# Side-chain changes in a minibinder against ribosomal silencing factor RsfS

The starting design is an 88-residue minibinder that rests mainly a helix and a strand against ribosomal silencing factor RsfS from Eubacteriales. All structures and binding effects described here are computed, not measured.

Target sequence: MTSLELAKEAAKILDSKKGIDIQAIGVREVTTLADYFVIAAGGSGTQVKALADEVEFQFKQLGISPNHIEGHRSNTWILLDYGNVVVHVFLKETRDFYDLERLWQDGEQIDLSSVLE

Starting design: GYRLSIVRLPREVRRLLLRPLLLLFMGGRGDLEEAKRVVREAAEDYGIDVEVEEVEAETLEEAKKLFKRAKEEYGEDMVAVIRPAEPR

Predicted structure:
């Protein structure tokens, strides 16, 4: 499974659990942190946790485990590190506060239309 | 303009500090020195001294050239981000 395919799969999983404003951004040309960021929001701390848990659960069924998880005790920003793909699940207010889209505006916006419907 | 930010970290450690590094590159909500301090404190738990470098560029293309050069020079022992020089 390529890094792009994995990013799209994460987006599909987040969509299946009603993740808000799901985006995938190609960032290889603008940072060394990953090849793709997948970003979604939840409307509540409970939904943030549920979204992150579902990604982890579904990826485990595919034999894919994260290298590292940050913020799993906080329901405002949970980060799942899958190497070249990093999944971010934010509480809506926290996403608005950090305004990640501005920082990564020079990244490649990935077309998710094939996986979000 | 643009800014290339480089944080030199062993590859083994950078994976453990993703959120602190992201906060650094987002300016710690407008406080770059606070973000630097958070990263240095987190890295100290692993016995590592962190160095932060900033390089200005006029265009995105120039910043990407500097980014490629940094990758060639430091390899996997760094984290780098191209950022807009000023928030919009």
């Amino acid at each position: 499974m390529t890094s792009l395919e994995l990013a799209k799969e994460a987006a599909k999983i987040l969509d299946s659990k009603k993740g808000i404003d799901i985006q995938a951004i190609g960032v290889r040309e603008v940072t060394t942190l990953a090849d793709y960021f997948v970003i979604a929001a939840g409307g509540s701390g409970t939904q943030v946790k549920a979204l992150a848990d579902e990604v982890e659960f579904q990826f485990k069924q595919l034999g894919i485990s994260p290298n590292h998880i940050e913020g799993h005790r906080s329901n405002t920003w949970i980060l799942l590190d899958y190497g070249n793909v990093v999944v971010h699940v934010f509480l809506k207010e926290t996403r608005d506060f950090y305004d990640l889209e501005r920082l990564w505006q020079d990244g490649e916006q990935i077309d998710l239309s094939s996986v979000l419907e | 303009g643009y800014r290339l930010s480089i944080v030199r970290l062993p590859r083994e450690v950078r994976r453990l500090l993703l959120r602190p590094l992201l906060l650094l590159f987002m300016g710690g909500r407008g406080d770059l020195e606070e973000a630097k301090r958070v990263v240095r404190e987190a890295a100290e738990d692993y016995g590592i001294d962190v160095e932060v470098e900033e390089v200005e560029a006029e265009t995105l293309e120039e910043a990407k050239k500097l980014f490629k050069r940094a990758k060639e020079e430091y390899g996997e022992d760094m984290v780098a981000v191209i950022r807009p020089a000023e928030p919009r």

Binder helix 2 lies across a largely hydrophobic surface that includes target L33, W77, L79 and Y98. Strand 3 forms backbone hydrogen bonds with target loop residues V30, T31 and T32, and helix 4 leans on the same loop. Residues belong to the binder unless marked as the target's.

1. After A80->S + I82->M, modelled binding moves sharply downward from the starting design, which remains the running best. Both positions keep their backbone hydrogen bonds, but V81 and R83 lose contact with target W104 and L103, respectively. The strand may sit differently with a polar serine and an unbranched methionine, though neither change is tested alone.

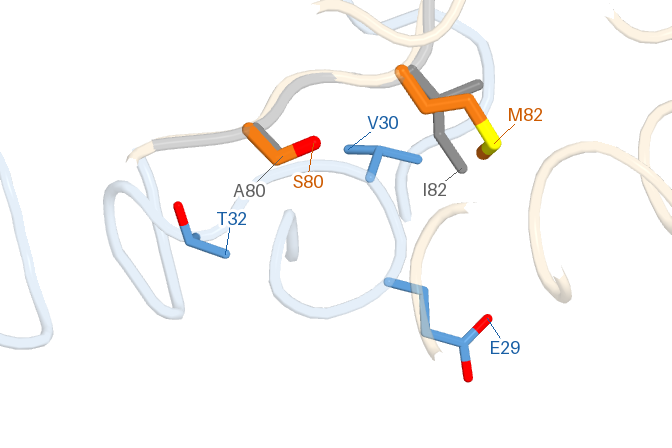
A80->S + I82->M, with old side chains in gray, new ones in orange, and target E29, V30 and T32 in blue. In every panel, a dashed line is a polar contact in that particular model; the text counts only contacts that most of the models share.

2. Calculations indicate that L16->H + L17->I + R19->L is roughly neutral toward complex formation, and the running best stands. H16 only grazes target H68, and L19 gives up arginine's salt bridge to target E70 and packing on target L79. New contacts, from M26 to target L103 and R29 to target D99, may compensate.

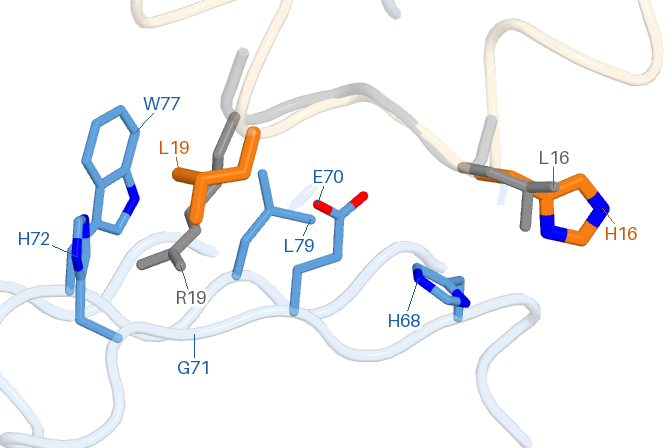
R19->L and L16->H near target H68, E70, W77 and L79.

3. Following L17->I + L18->I + R19->M, the binder is predicted to bind more tightly, and this design becomes the running best. Both isoleucines reproduce their predecessors' contacts. M19 loses the salt bridge but still packs against target E70, W77 and L79, the last of which L19 missed. A long, flexible, uncharged chain plausibly suits this patch, although the gain belongs to the three changes together.

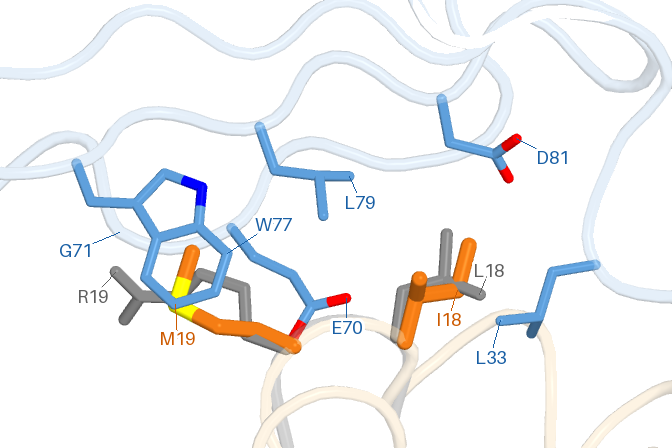
R19->M and L18->I beside target E70, W77, L79 and D81.

4. Per the model, I18->L + R29->F + F67->Y moves binding downward relative to the running best. L18 keeps the same partners, and Y67 adds hydrogen bonds to the target loop's backbone. F29, however, loses arginine's hydrogen bond to the backbone of target F97 and most contact with target Y98, which may outweigh those additions.

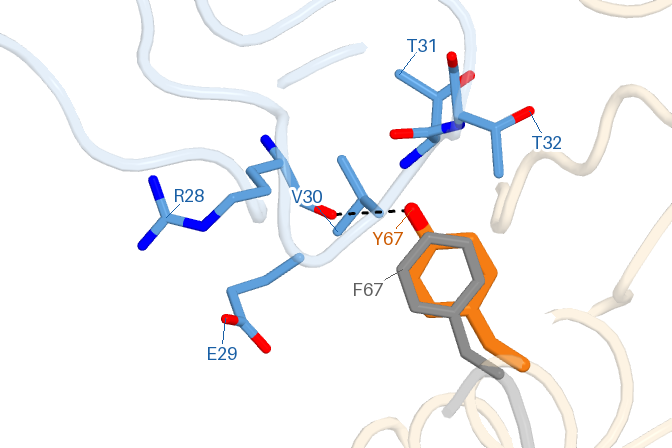
F67->Y alongside target residues R28 through T32.

5. In the calculations, R29->E + A80->R strongly disfavors complex formation. No reliable binding arrangement emerges, so contacts cannot explain the result. Arginine may be too bulky where the strand meets the target loop, and glutamate cannot donate the hydrogen bond that R29 supplied.

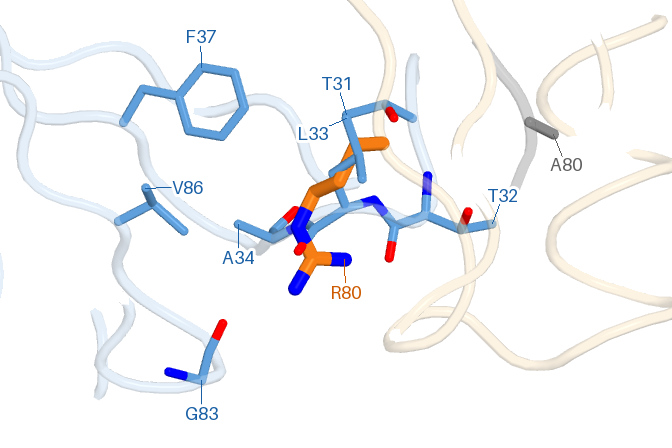
A80->R laid onto the earlier design's pose, near target T31, T32, L33 and F37.

6. With R15->L + I18->W + M26->A, the binder is expected to hold the target less tightly. W18 reaches additional partners, target L33 and V86, but L22 loses target L33 and W104. L15 forfeits a hydrogen bond to target N67, and A26 abandons methionine's packing against target W77, Y98 and L100. Added bulk at one site apparently fails to offset losses elsewhere.

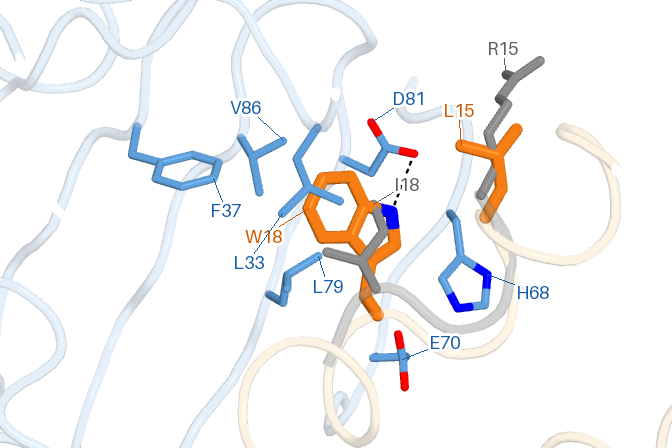
I18->W and R15->L among target L33, H68, L79, D81 and V86.

7. After M78->S, predicted binding falls below the running best. Methionine rests against target T32, which the short serine scarcely reaches, and R83 also loses target L103. This single change suggests that a longer nonpolar side chain helps seat strand 3.

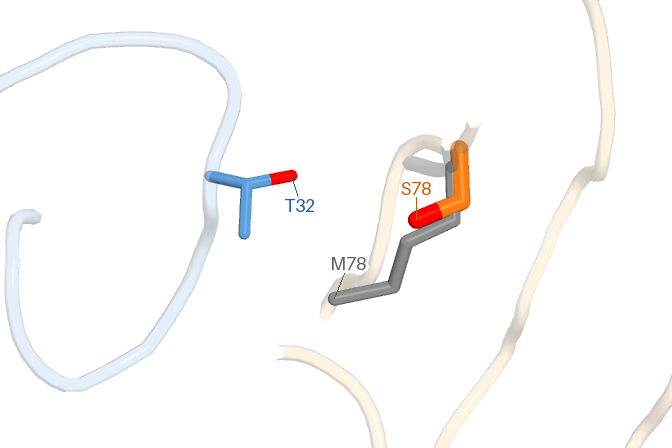
M78->S next to target T32.

8. Calculations indicate that R14->Y favors complex formation, and the change is carried forward. Arginine's hydrogen bond to the backbone of target T32 gives way to tyrosine packing on target L33, a natural partner for an aromatic ring. Neighboring R15 gains hydrogen bonds to the backbone of target L33 and G83, so some of the benefit may be indirect.

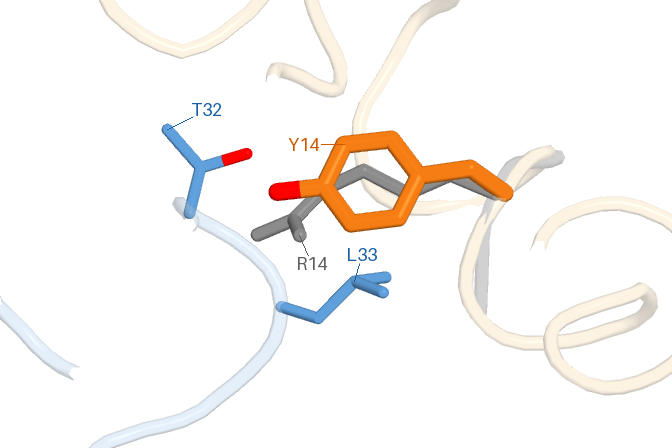
R14->Y beside target T32 and L33.

9. Following R15->E + L60->E + F67->M, the binder is predicted to bind less tightly. E15 loses the salt bridge to target D81 and the hydrogen bonds to the target backbone, while E60 brings negative charge close to target D106. M67 no longer touches target E29. Repulsion between acidic groups is a plausible contributor.

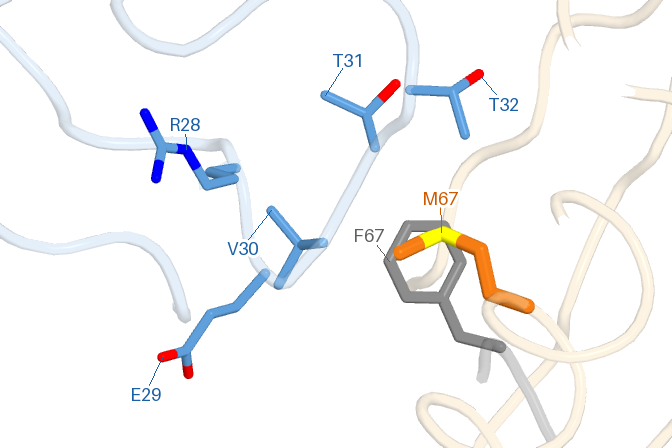
F67->M with target E29, V30, T31 and T32.

10. Per the model, M19->L + P20->M + R29->Y sends binding far below the running best. The complex is too uncertain for its contacts to be read. The changes remove two interface side chains and a proline that may shape the start of helix 2, but the cause is unresolved.

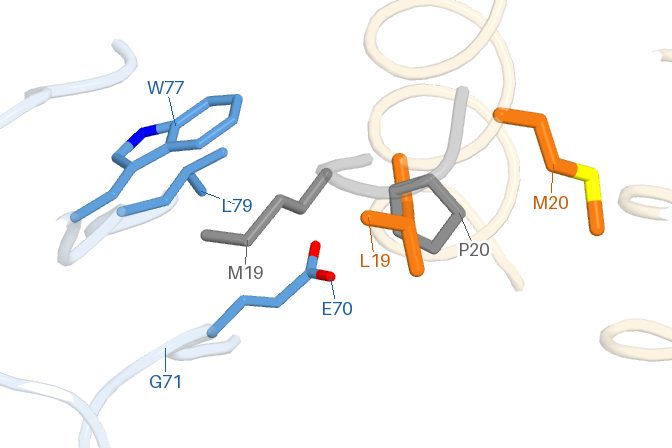
M19->L and P20->M laid onto the earlier design's pose, near target E70, W77 and L79.

11. In the calculations, I48->V + V81->S favors complex formation, giving a new running best. Position 48 has no lasting target contact before or after. S81 trades valine's packing on target W104 for contact with target T31 and a hydrogen bond to the backbone of target V30. Helix 2 gains packing on target L33, F37 and I78, although Y2 and Y14 lose contacts. A small hydroxyl may suit the loop's backbone, but its effect is not isolated.

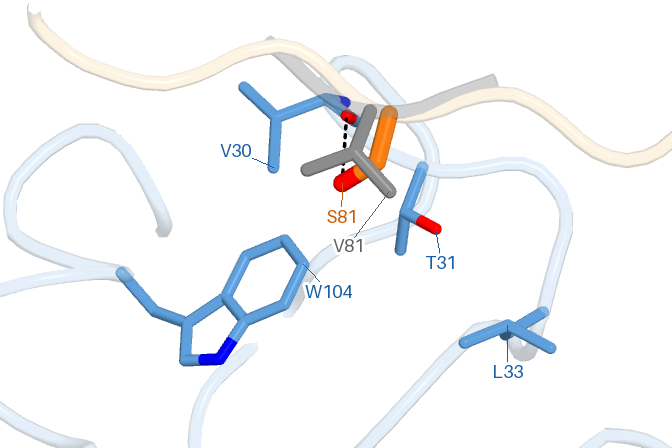
V81->S among target V30, T31, L33 and W104.

12. With R15->S + F67->R + K71->I, weaker binding is expected. S15 loses arginine's salt bridge and hydrogen bonds. R67 bonds to the target backbone but surrenders packing on target T31 and T32, and K64 loses its salt bridge to target E29. I71 preserves lysine's contact, so positions 15 and 67 are the likelier causes.

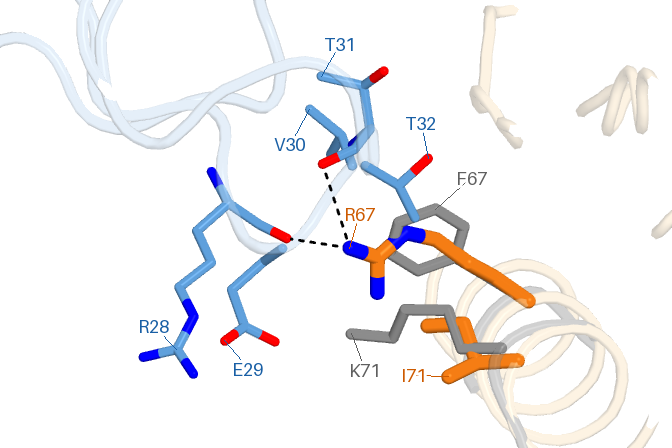
F67->R and K71->I along target residues R28 through T32.

13. After I18->Y + F67->I, modelled binding drops steeply. Y18 hydrogen-bonds to the backbone of target L33, while R15 loses its own bonds to target L33 and G83, suggesting competition for that site. I67 covers less of the loop than phenylalanine, leaving target E29 and V30.

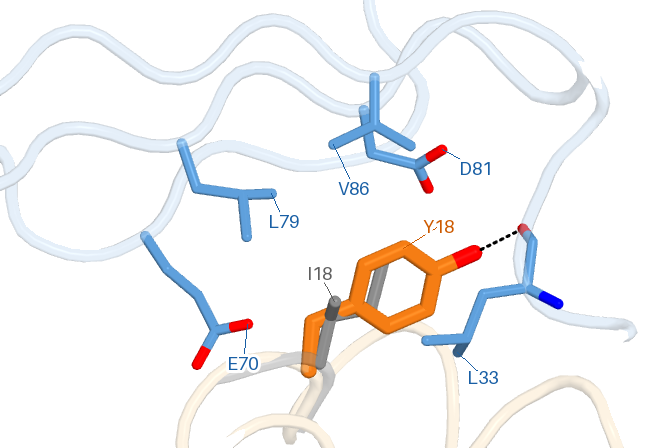
I18->Y among target L33, L79, D81 and V86.

14. Calculations indicate that L16->R + M26->Y disfavors complex formation. R16 retains leucine's contacts with target H68. Y26 gains a hydrogen bond to the backbone of target Y98 but loses target L100, and the S81 hydrogen bond shifts from target V30 to target T31. Flexible methionine may fit this hydrophobic patch better than a rigid ring.

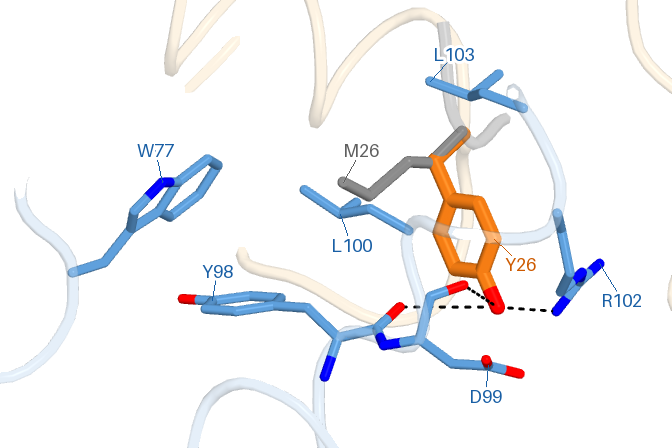
M26->Y near target W77, Y98, L100 and L103.

15. Following Y14->R + M19->H + L23->R, the binder is predicted to bind far less tightly. R14 finds no stable partner, and R23 replaces packing on target Y98 with a hydrogen bond. H19 bonds to the backbone of target W77 but loses target G71 and I78. Polar contacts seem a poor exchange for nonpolar coverage here.

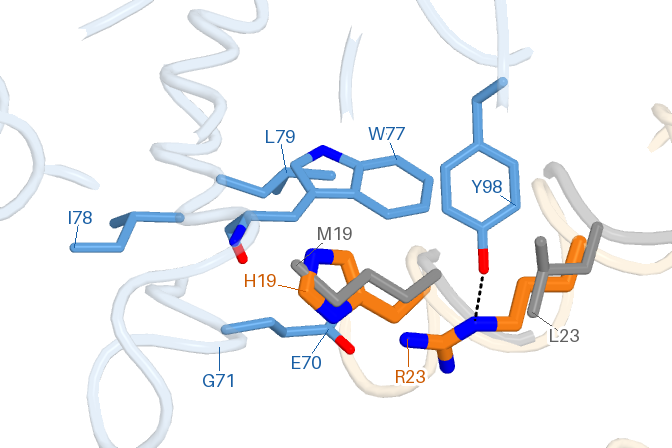
M19->H and L23->R beside target G71, W77, I78 and Y98.

16. Per the model, I18->L + V79->A + S81->I moves binding downward. Positions 18 and 79 both lose packing on target L33. I81 reaches target L103 and W104 but lacks the hydroxyl that bonded to target V30. Either loss could outweigh the added contacts, which include those regained by Y2 and Y14.

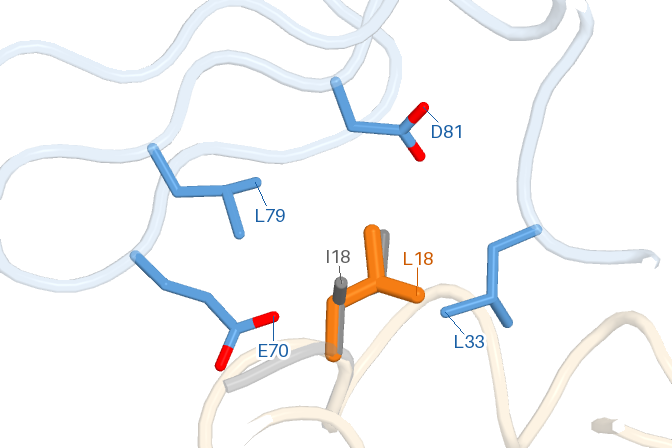
I18->L with target L33, E70, L79 and D81.

17. In the calculations, M19->H alone strongly disfavors complex formation. Histidine loses packing on target G71 and I78 and the backbone hydrogen bond to target E70, while S81 loses its bond to target V30. A rigid, polar ring apparently cannot follow this surface as methionine does, which may also account for much of design 15's decline.

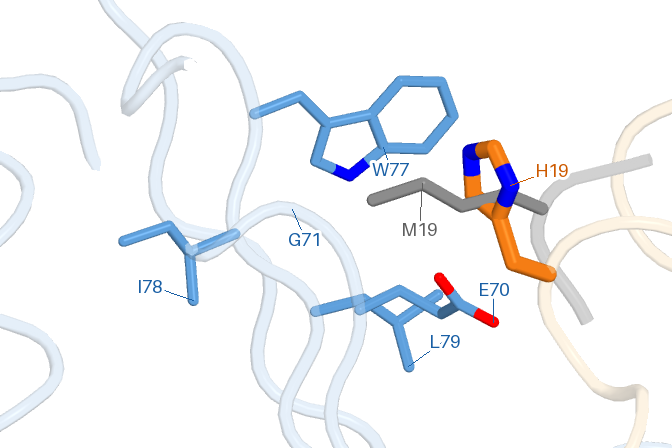
M19->H among target E70, G71, W77, I78 and L79.

The overall best is design 11, which carries R14->Y + L17->I + L18->I + R19->M + I48->V + V81->S. Its predicted binding is far better than that of the starting design, and its interface is modelled with confidence.

Final design: GYRLSIVRLPREVYRLIIMPLLLLFMGGRGDLEEAKRVVREAAEDYGVDVEVEEVEAETLEEAKKLFKRAKEEYGEDMVASIRPAEPR

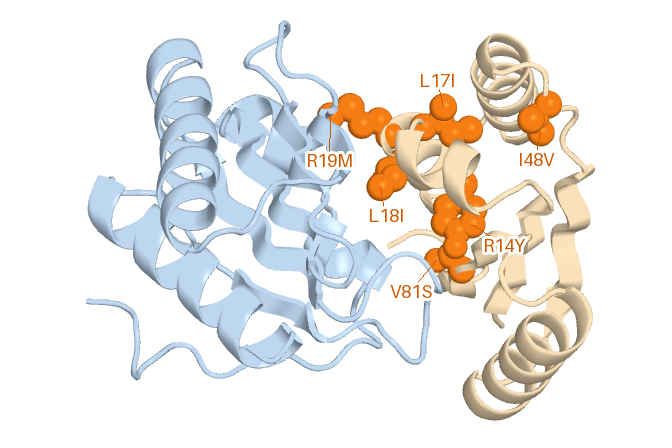
The final complex, with the target in pale blue, the binder in pale orange, and side chains that differ from the start as orange spheres.

Against RsfS, the predictions favor a nonpolar helix face paired with a strand that hydrogen-bonds to the target loop. On the helix, I18, M19, L22, L23, F25 and M26 cover the surface from target L33 and L79 to target Y98 and L103. On the strand, A80 and I82 supply backbone bonds, small polar S81 reaches the backbone of target V30, and V79 packs against target L33, while aromatic F67 covers the loop. At the edges, R15 engages target D81 and nearby backbone, and R29 bonds to the backbone of target F97.

Single changes give the clearest predicted preferences: methionine over histidine at 19, tyrosine over arginine at 14, and methionine over serine at 78. More tentatively, combined changes argue against large aromatics at 18, replacing R15, M26, R29 or F67, enlarging A80, and placing acidic side chains near target D81 or D106. Extra hydrogen bonds generally bring no predicted gain in designs that also give up established packing on helix 2 or at position 67.